User: How does a nanobody grip a mostly helical surface where aromatic and greasy side chains lie among acids and bases? The target is an uncharacterized Escherichia coli endonuclease, possibly just one domain of it.

Target: DIHGRVVRVLDGDTIEVMDSRKAVRIRLVNIDAPEKKQDYGRWSTDMMKSLVAGKTVTVTYFQRDRYGRILGQVYAPDGMNVNQFMVRAGAAWVYEQYNTDPVLPVLQNEARQQKRGLWSDADPVPPWIWRHRK

Starting nanobody: QVQLVESGGGLVQAGGSLRLSCTASGYSIRNPVLAWYRQAPGKERELVAAITTYGSTNYADSVKGRFTISRDNTKNTVSLQMDSLKPEDTAVYYCNALGIVVTSGGDENFWGQGTQVTVSS

A model of the two together, with the target as the first chain:
Amino acid sequence: DIHGRVVRVLDGDTIEVMDSRKAVRIRLVNIDAPEKKQDYGRWSTDMMKSLVAGKTVTVTYFQRDRYGRILGQVYAPDGMNVNQFMVRAGAAWVYEQYNTDPVLPVLQNEARQQKRGLWSDADPVPPWIWRHRK
Amino acid sequence: QVQLVESGGGLVQAGGSLRLSCTASGYSIRNPVLAWYRQAPGKERELVAAITTYGSTNYADSVKGRFTISRDNTKNTVSLQMDSLKPEDTAVYYCNALGIVVTSGGDENFWGQGTQVTVSS
């Protein structure tokens, strides 16, 4: 596990954590946040900042992606599962095809029913679709 | 126990203004999102406005430009300034916190009891 202070929030699914003397980039596994220029991108980034900015987090992981980012579960100091909270808050989508956390779809449905964040839009566009629209 | 207490509702003529206020209290709580929802008779509850700790806001299209959400993080208070009120704004308004109980990290979705807003024509 990594235990370190969050030194940067890049967007709603990517943070940097100080691991000993080196900042390590963490990509939150199982979720996909709206892109910076996509509707709700700022909502998603501000949500991540609210949860973790400047705090010491615990990251659990078993792999890195092709860009060297750790694909991880992030836990705030109070024990809260950040990946799950982002979905519950309507700040990120579940990658349903690749998802390994059975709680995430339940939280996404709750967020939809409560019209939270991105779900307040009548026709929300997943980030993986948005990235291919030009 | 997290408690949300709303105030500021009432009867107002169309074109008028009201300011709703809500204070969230409870043991060791953080509230990344504070929000106002409303429910008119015979309709589903709908989001009116939400605000994050860092000030990002989200408004329903029907209230944009007329309503302003704000929060005071030191008092753990969220407010909704409602201007240019219309009869269709008549509803029960509910304060909502999607918050974190610091000691347990759980039980995150809290609702107030609601305050009635009635806009007469």

Model: It has to cover the nonpolar patches while accommodating the charges around them. Every structure and binding outcome here is a computed prediction, not an assay measurement. Numbering is sequential along each chain, without an antibody scheme.

User: How does a candidate with the binder substitutions P32F and Y54L fare?

Model: P32, in CDR1, rests on target L51 and F85, and Y54, in CDR2, lies against target D46, K49 and S50. The pair is a large predicted loss. No reliable pose emerges, though phenylalanine may crowd proline's spot.

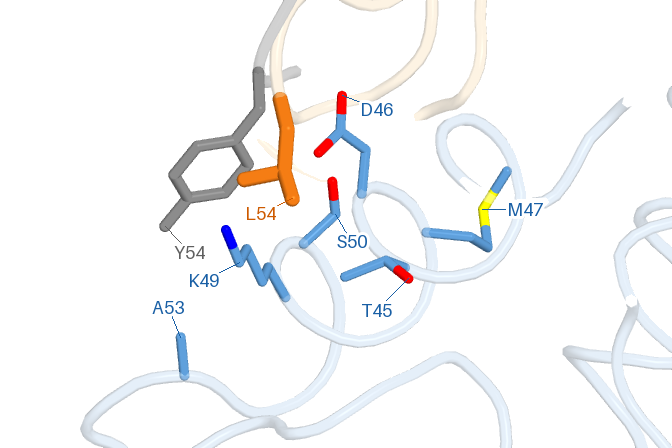
Y54L is overlaid on the earlier pose near target D46, K49 and S50, with the old side chain gray, the new orange and the target blue. The close-ups each come from a single predicted structure, whose polar contacts are dashed; some don't hold up in repeat predictions, and the text doesn't count them.

User: What about R30E with Y54L?

Model: R30, in CDR1, forms a salt bridge with target D78 and hydrogen bonds to the target's S50 backbone, near K55. This candidate is far less likely to bind, by the model. Its placement is uncertain; glutamate could repel D78, but Y54L may also contribute.

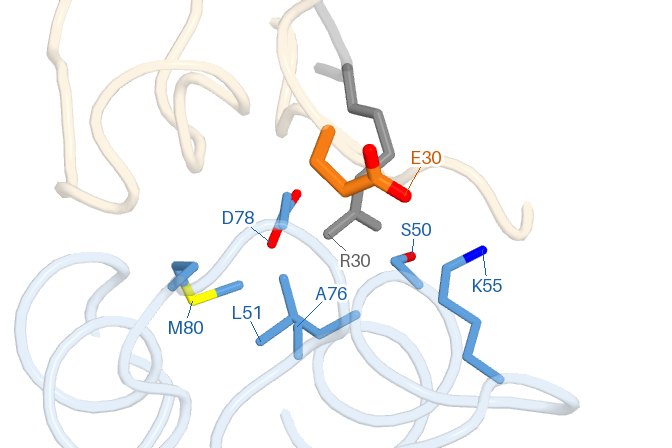
R30E is overlaid on the earlier pose near target S50, K55 and D78.

User: And S56G with L98M?

Model: S56, in CDR2, hydrogen bonds to target R42 and D46, while L98, in CDR3, nestles among target F85, R88, A89 and R116. The change is computed to be strongly unfavorable. There is no dependable pose, perhaps because glycine lacks the hydroxyl and methionine is more flexible.

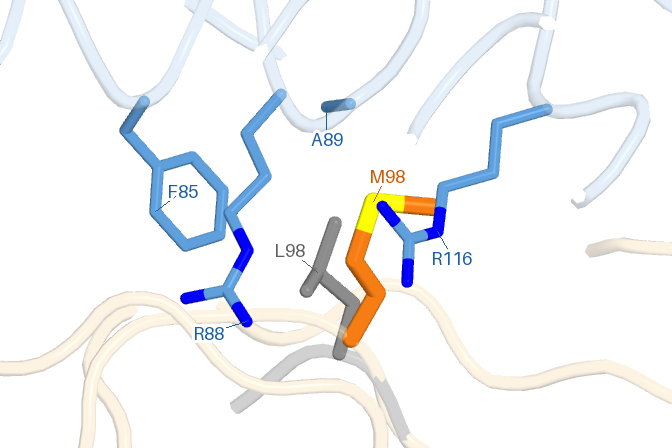
L98M is overlaid on the earlier pose among target F85, R88, A89 and R116.

User: What do Y54R and G105A do?

Model: They replace the tyrosine on target D46, K49 and S50 and a CDR3 glycine that grazes target D78 and M80. A large predicted loss follows. The model cannot settle on a placement; arginine might pair with D46, but could repel K49.

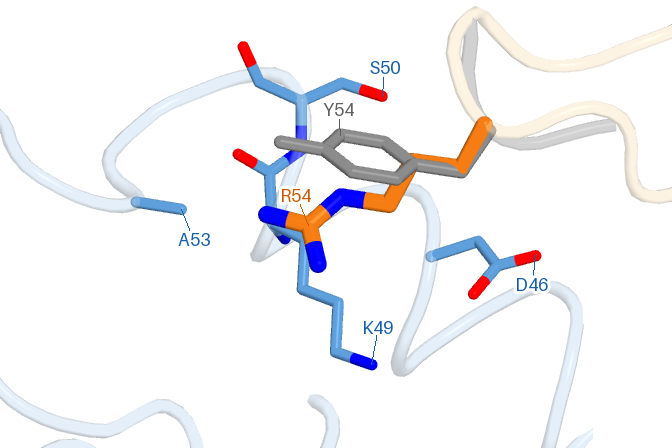
Y54R is overlaid on the earlier pose beside target D46, K49 and S50.

User: How about I29G with D107V?

Model: Neither I29 in CDR1 nor D107 in CDR3 touches the target consistently. This candidate is more likely to bind, by the model, and becomes the best design so far. G29 makes no lasting contact, but V107 lies on target M80 and F85 and its backbone hydrogen bonds to target R88. Binder V101 also reaches target D78 and M80, as some other contacts lapse. Valine plausibly suits this greasy patch better than aspartate, although the substitutions are not separated.

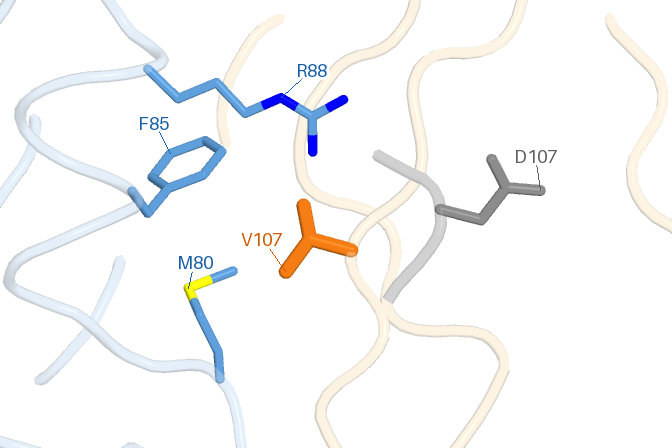
D107V is shown with target M80, F85 and R88.

User: What happens on adding G106V and N109D?

Model: Both are in CDR3, where G106 has no regular partner and N109 now only brushes target R88 and R116. The result is a predicted gain, and both are kept. V106 stays off the target, while D109 forms a salt bridge with R116 despite the target's acidic E110 nearby. The charge pair may help, as might a stiffer loop.

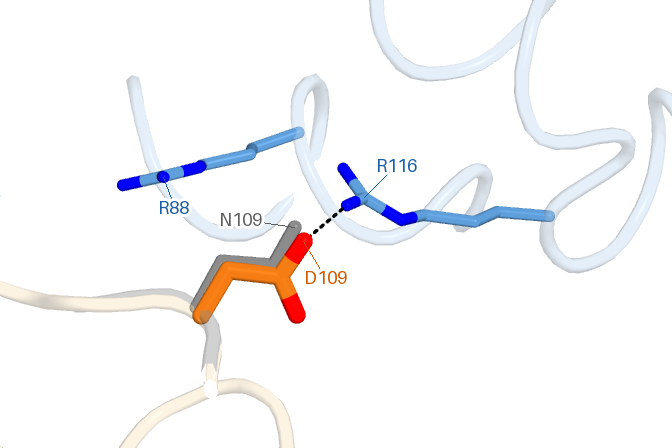
N109D is shown with target R88 and R116.

User: And T57K with L98W?

Model: T57, in CDR2, skims target W43, and L98 occupies its site by target F85 and A89. The pair is computed to be highly unfavorable. K57 still only skims W43. W98 reaches W43 but leaves F85 and R88, and binder P32 loses target L51 and F85, suggesting that the bulky ring displaces the binder.

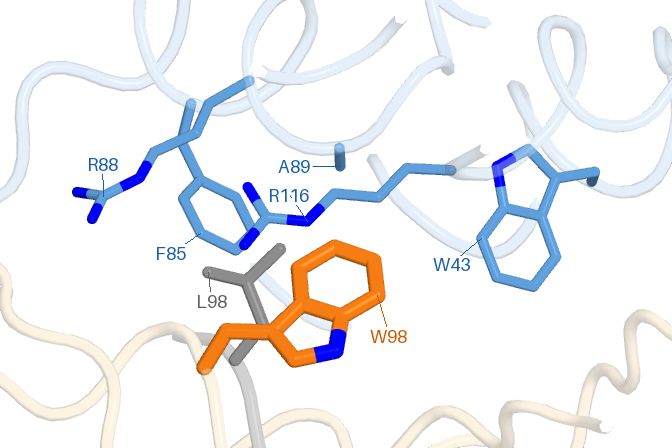
L98W is shown among target W43, F85, R88, A89 and R116.

User: What about S56N with L98F?

Model: S56 now touches target W43 and hydrogen bonds to target D46, and L98 sits as before. By the model, binding is much less likely. N56 loses the hydrogen bond. F98 keeps leucine's neighbors, yet binder P32 again comes away from the target, so an aromatic ring may be too large here.

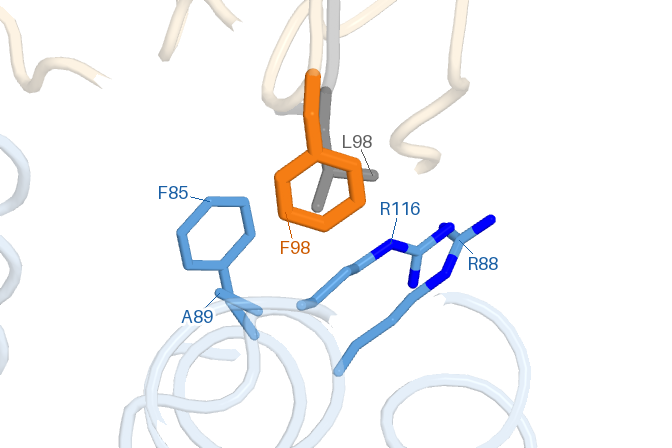
L98F is shown among target F85, R88, A89 and R116.

User: How do G99E and G105A fare?

Model: G99, in CDR3, lightly touches target M80 and F85, and G105 now shares a backbone hydrogen bond with target D78. The predicted loss is large. E99 merely brushes target F85 and R88, while A105 loses the bond and grazes target Q84. The loop may need glycine's flexibility to reach D78.

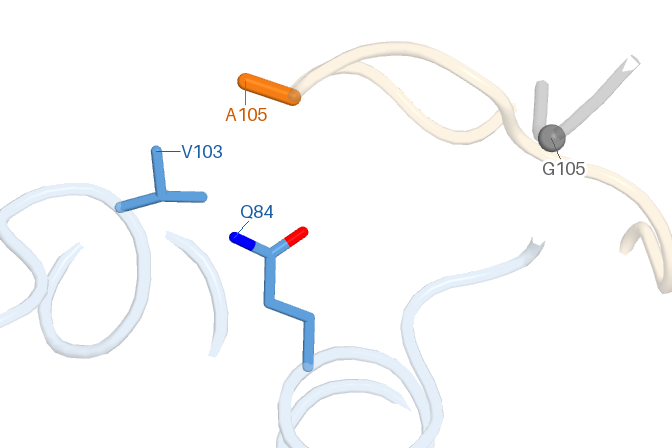
G105A is shown near target Q84 and V103, with the old binder overlaid on the new pose.

User: And P32L with Y54L?

Model: P32 covers target L51 and F85, and Y54 spans target D46, K49 and S50. Replacing both is computed to be very unfavorable. L32 trades L51 for target M80, and L54 no longer reaches D46. Leucine probably reproduces neither proline's compact shape nor tyrosine's reach.

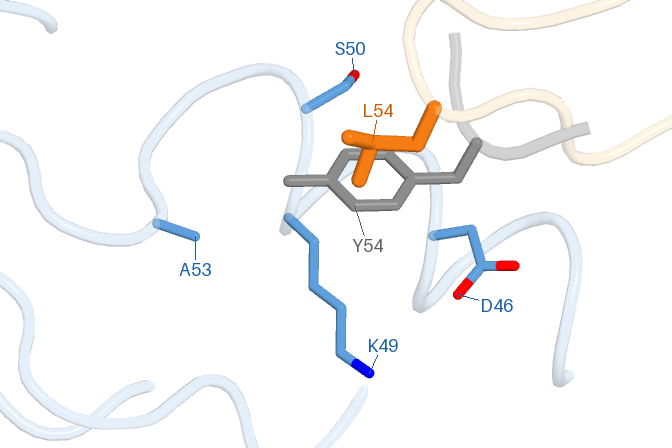
Y54L is shown beside target D46, K49 and S50.

User: What of P32G with V107L?

Model: These alter the same proline and the valine on target M80 and F85. This candidate is far less likely to bind, by the model. G32 hardly meets the target, and L107 keeps the backbone bond to target R88 but leaves M80. Both changes may loosen the fit around F85.

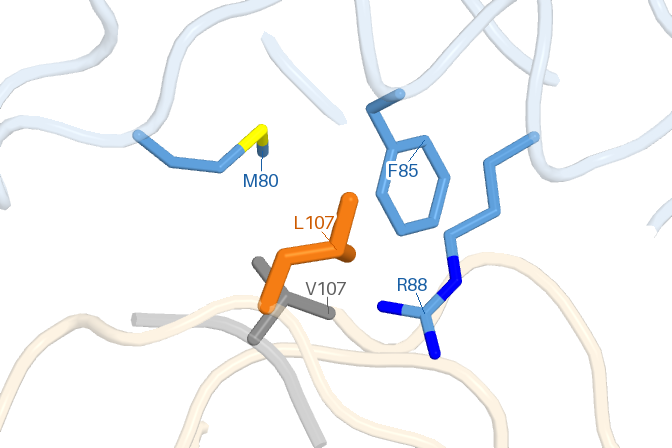
V107L is shown with target M80, F85 and R88.

User: How about Y54R with V107D?

Model: Y54 lies along the target's D46 to S50 stretch, and V107 on target M80 and F85. Here the predicted loss is severe. No trustworthy pose results, but returning an acid to the greasy patch is a plausible cost, on top of removing tyrosine.

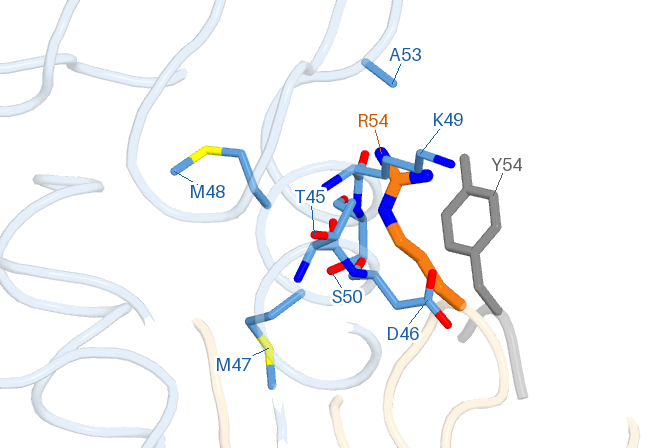
Y54R is overlaid on the earlier pose beside target D46, K49 and S50.

User: And N58Y with G105L?

Model: N58, in CDR2, touches target W43 and hydrogen bonds to target S120 and the G117 backbone, while G105 bonds to target D78. The combination is computed to be strongly unfavorable. Y58 exchanges its bonds for one to target Y40, and L105 loses steady contact. Removing the glycine may again be costly.

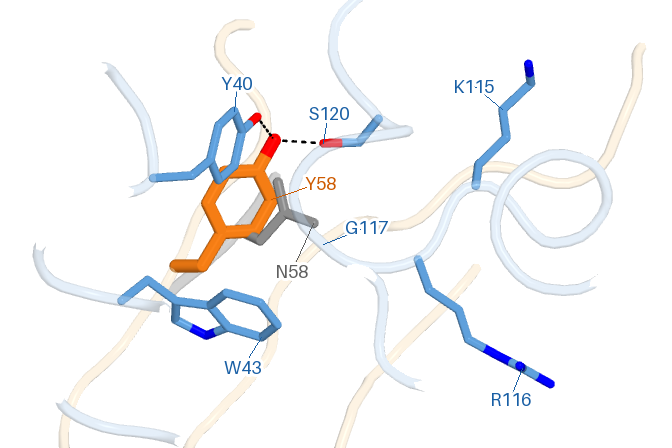
N58Y is shown with target Y40, W43, G117 and S120.

User: What do T52N and N58L do?

Model: T52, in CDR2, leans on target W43, as does N58 with its two hydrogen bonds. Predicted binding is essentially unchanged, and neither substitution is kept. N52 still meets W43, and L58 lies against target Y40, W43 and G117. Nonpolar contact may offset the missing bonds.

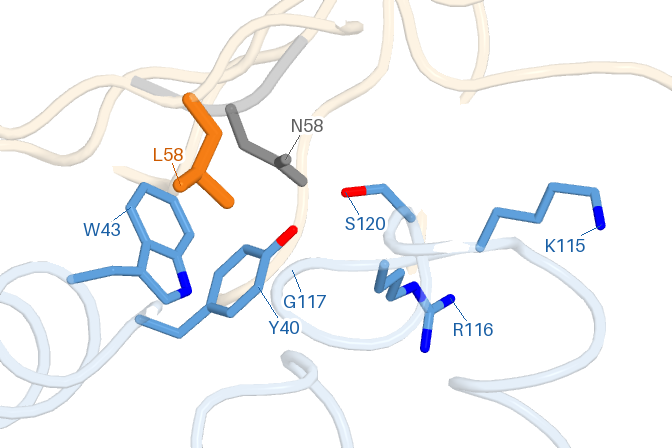
N58L is shown with target Y40, W43, G117 and S120.

User: What about T52K with V101R?

Model: T52 sits on target W43, and V101, in CDR3, on target D78 and M80. The model makes this candidate much less likely to bind. It gives no convincing pose; long, charged side chains may fit poorly where short ones sat.

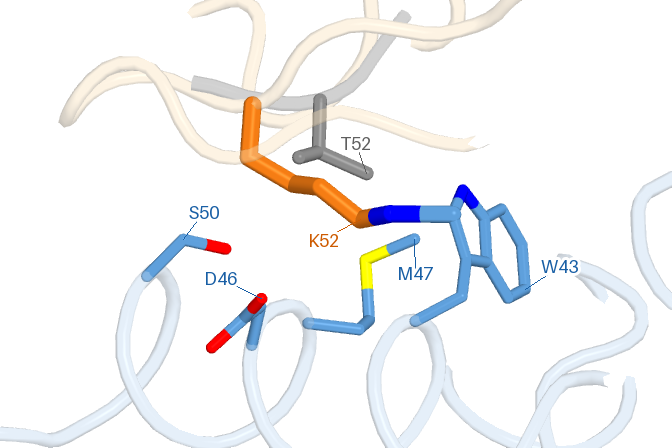
T52K is shown near target W43, D46, M47 and S50.

User: And N31I with V33R?

Model: In CDR1, N31 has no stable contact and V33 touches target M47. The pair is computed to be favorable and joins the best design so far. I31 stays off the target, while R33 lies against target R116 despite their like charges. Binder T53 gains target S50, and binder R30 loses its salt bridge. Arginines can stack, but these contacts do not clearly explain the predicted gain.

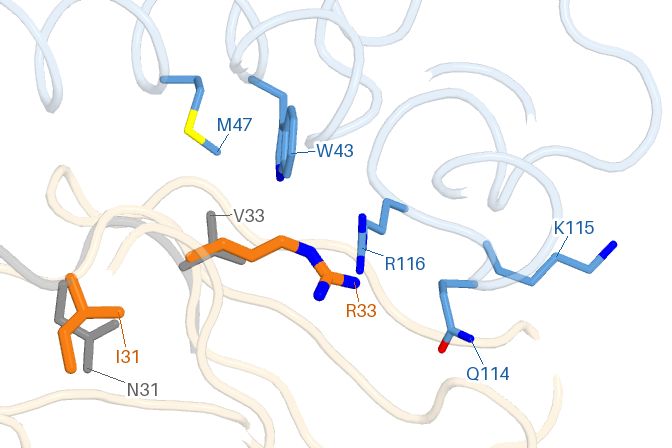
V33R and N31I are shown with target W43, M47 and R116.

User: How do L98N and V107Y fare?

Model: L98 and V107 both flank target F85 and contact target R88. Changing them brings a large predicted loss. With no reliable pose, one can only infer that asparagine is too polar or tyrosine too bulky.

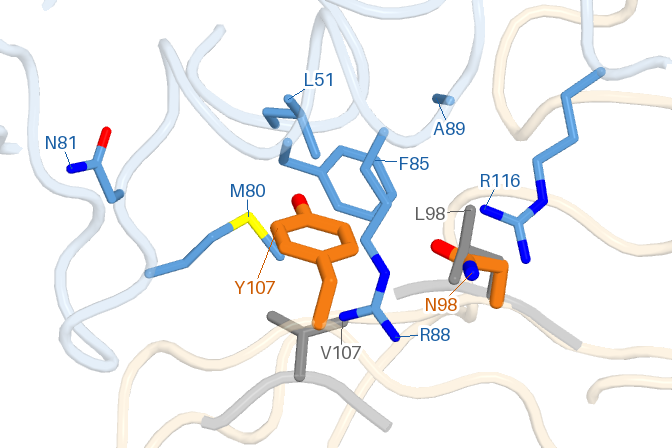
V107Y and L98N are overlaid on the earlier pose near target M80, F85, R88 and R116.

User: And Y54F with V101L?

Model: Y54 contacts target D46, K49 and S50, and V101 contacts target D78 and M80. The candidate is far less likely to bind, by the model. F54 keeps tyrosine's neighbors, but L101 leaves M80 and binder G105 loses its bond to D78. Leucine may shift the loop, or the missing hydroxyl may matter.

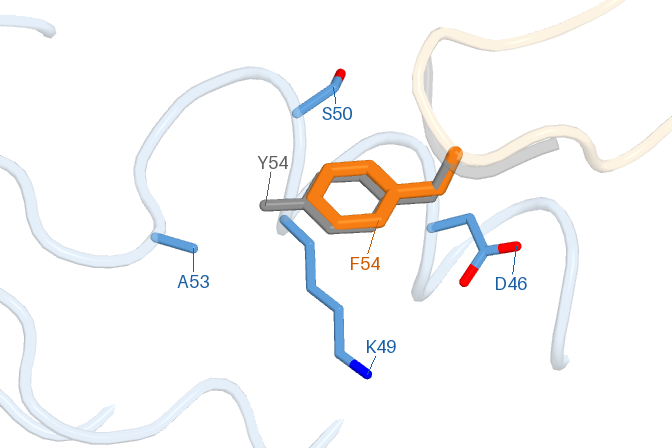
Y54F is shown beside target D46, K49 and S50.

User: Which design comes out best overall?

Model: The one carrying I29G, N31I, V33R, G106V, D107V and N109D. It has a confidently modelled interface and is far more likely to bind than the start, by the model.

Final nanobody: QVQLVESGGGLVQAGGSLRLSCTASGYSGRIPRLAWYRQAPGKERELVAAITTYGSTNYADSVKGRFTISRDNTKNTVSLQMDSLKPEDTAVYYCNALGIVVTSGVVEDFWGQGTQVTVSS

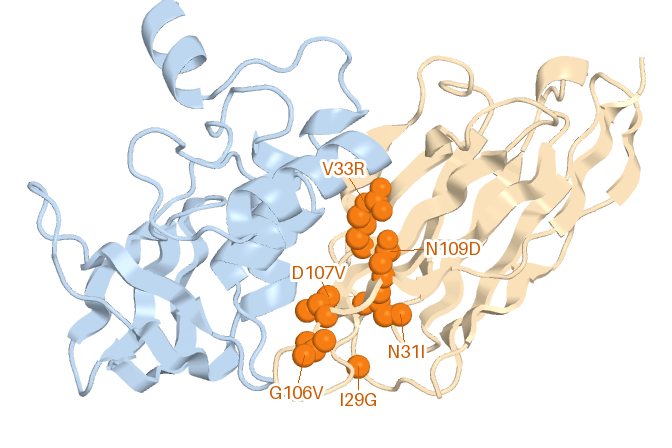
The final complex shows the target in pale blue, the binder in pale orange and side chains that differ from the start as orange spheres.

User: What does this target want from a binder?

Model: The predictions favor compact nonpolar side chains around target L51, M80, F85 and A89, supplied by binder P32, L98, V101 and V107. Along the target helix bearing W43 and D46, they favor a short side chain at binder 52, tyrosine at 54 and a hydrogen-bonding serine at 56, while 58 appears more tolerant. They also favor glycine at binder 105 for the backbone bond to target D78, and aspartate at 109 facing target R116, with arginine accepted at 33.

They argue against aromatic bulk at binder 98, an acid at 107, and replacing P32, Y54 or G105. Because every candidate changes two residues, each of these preferences remains an inference.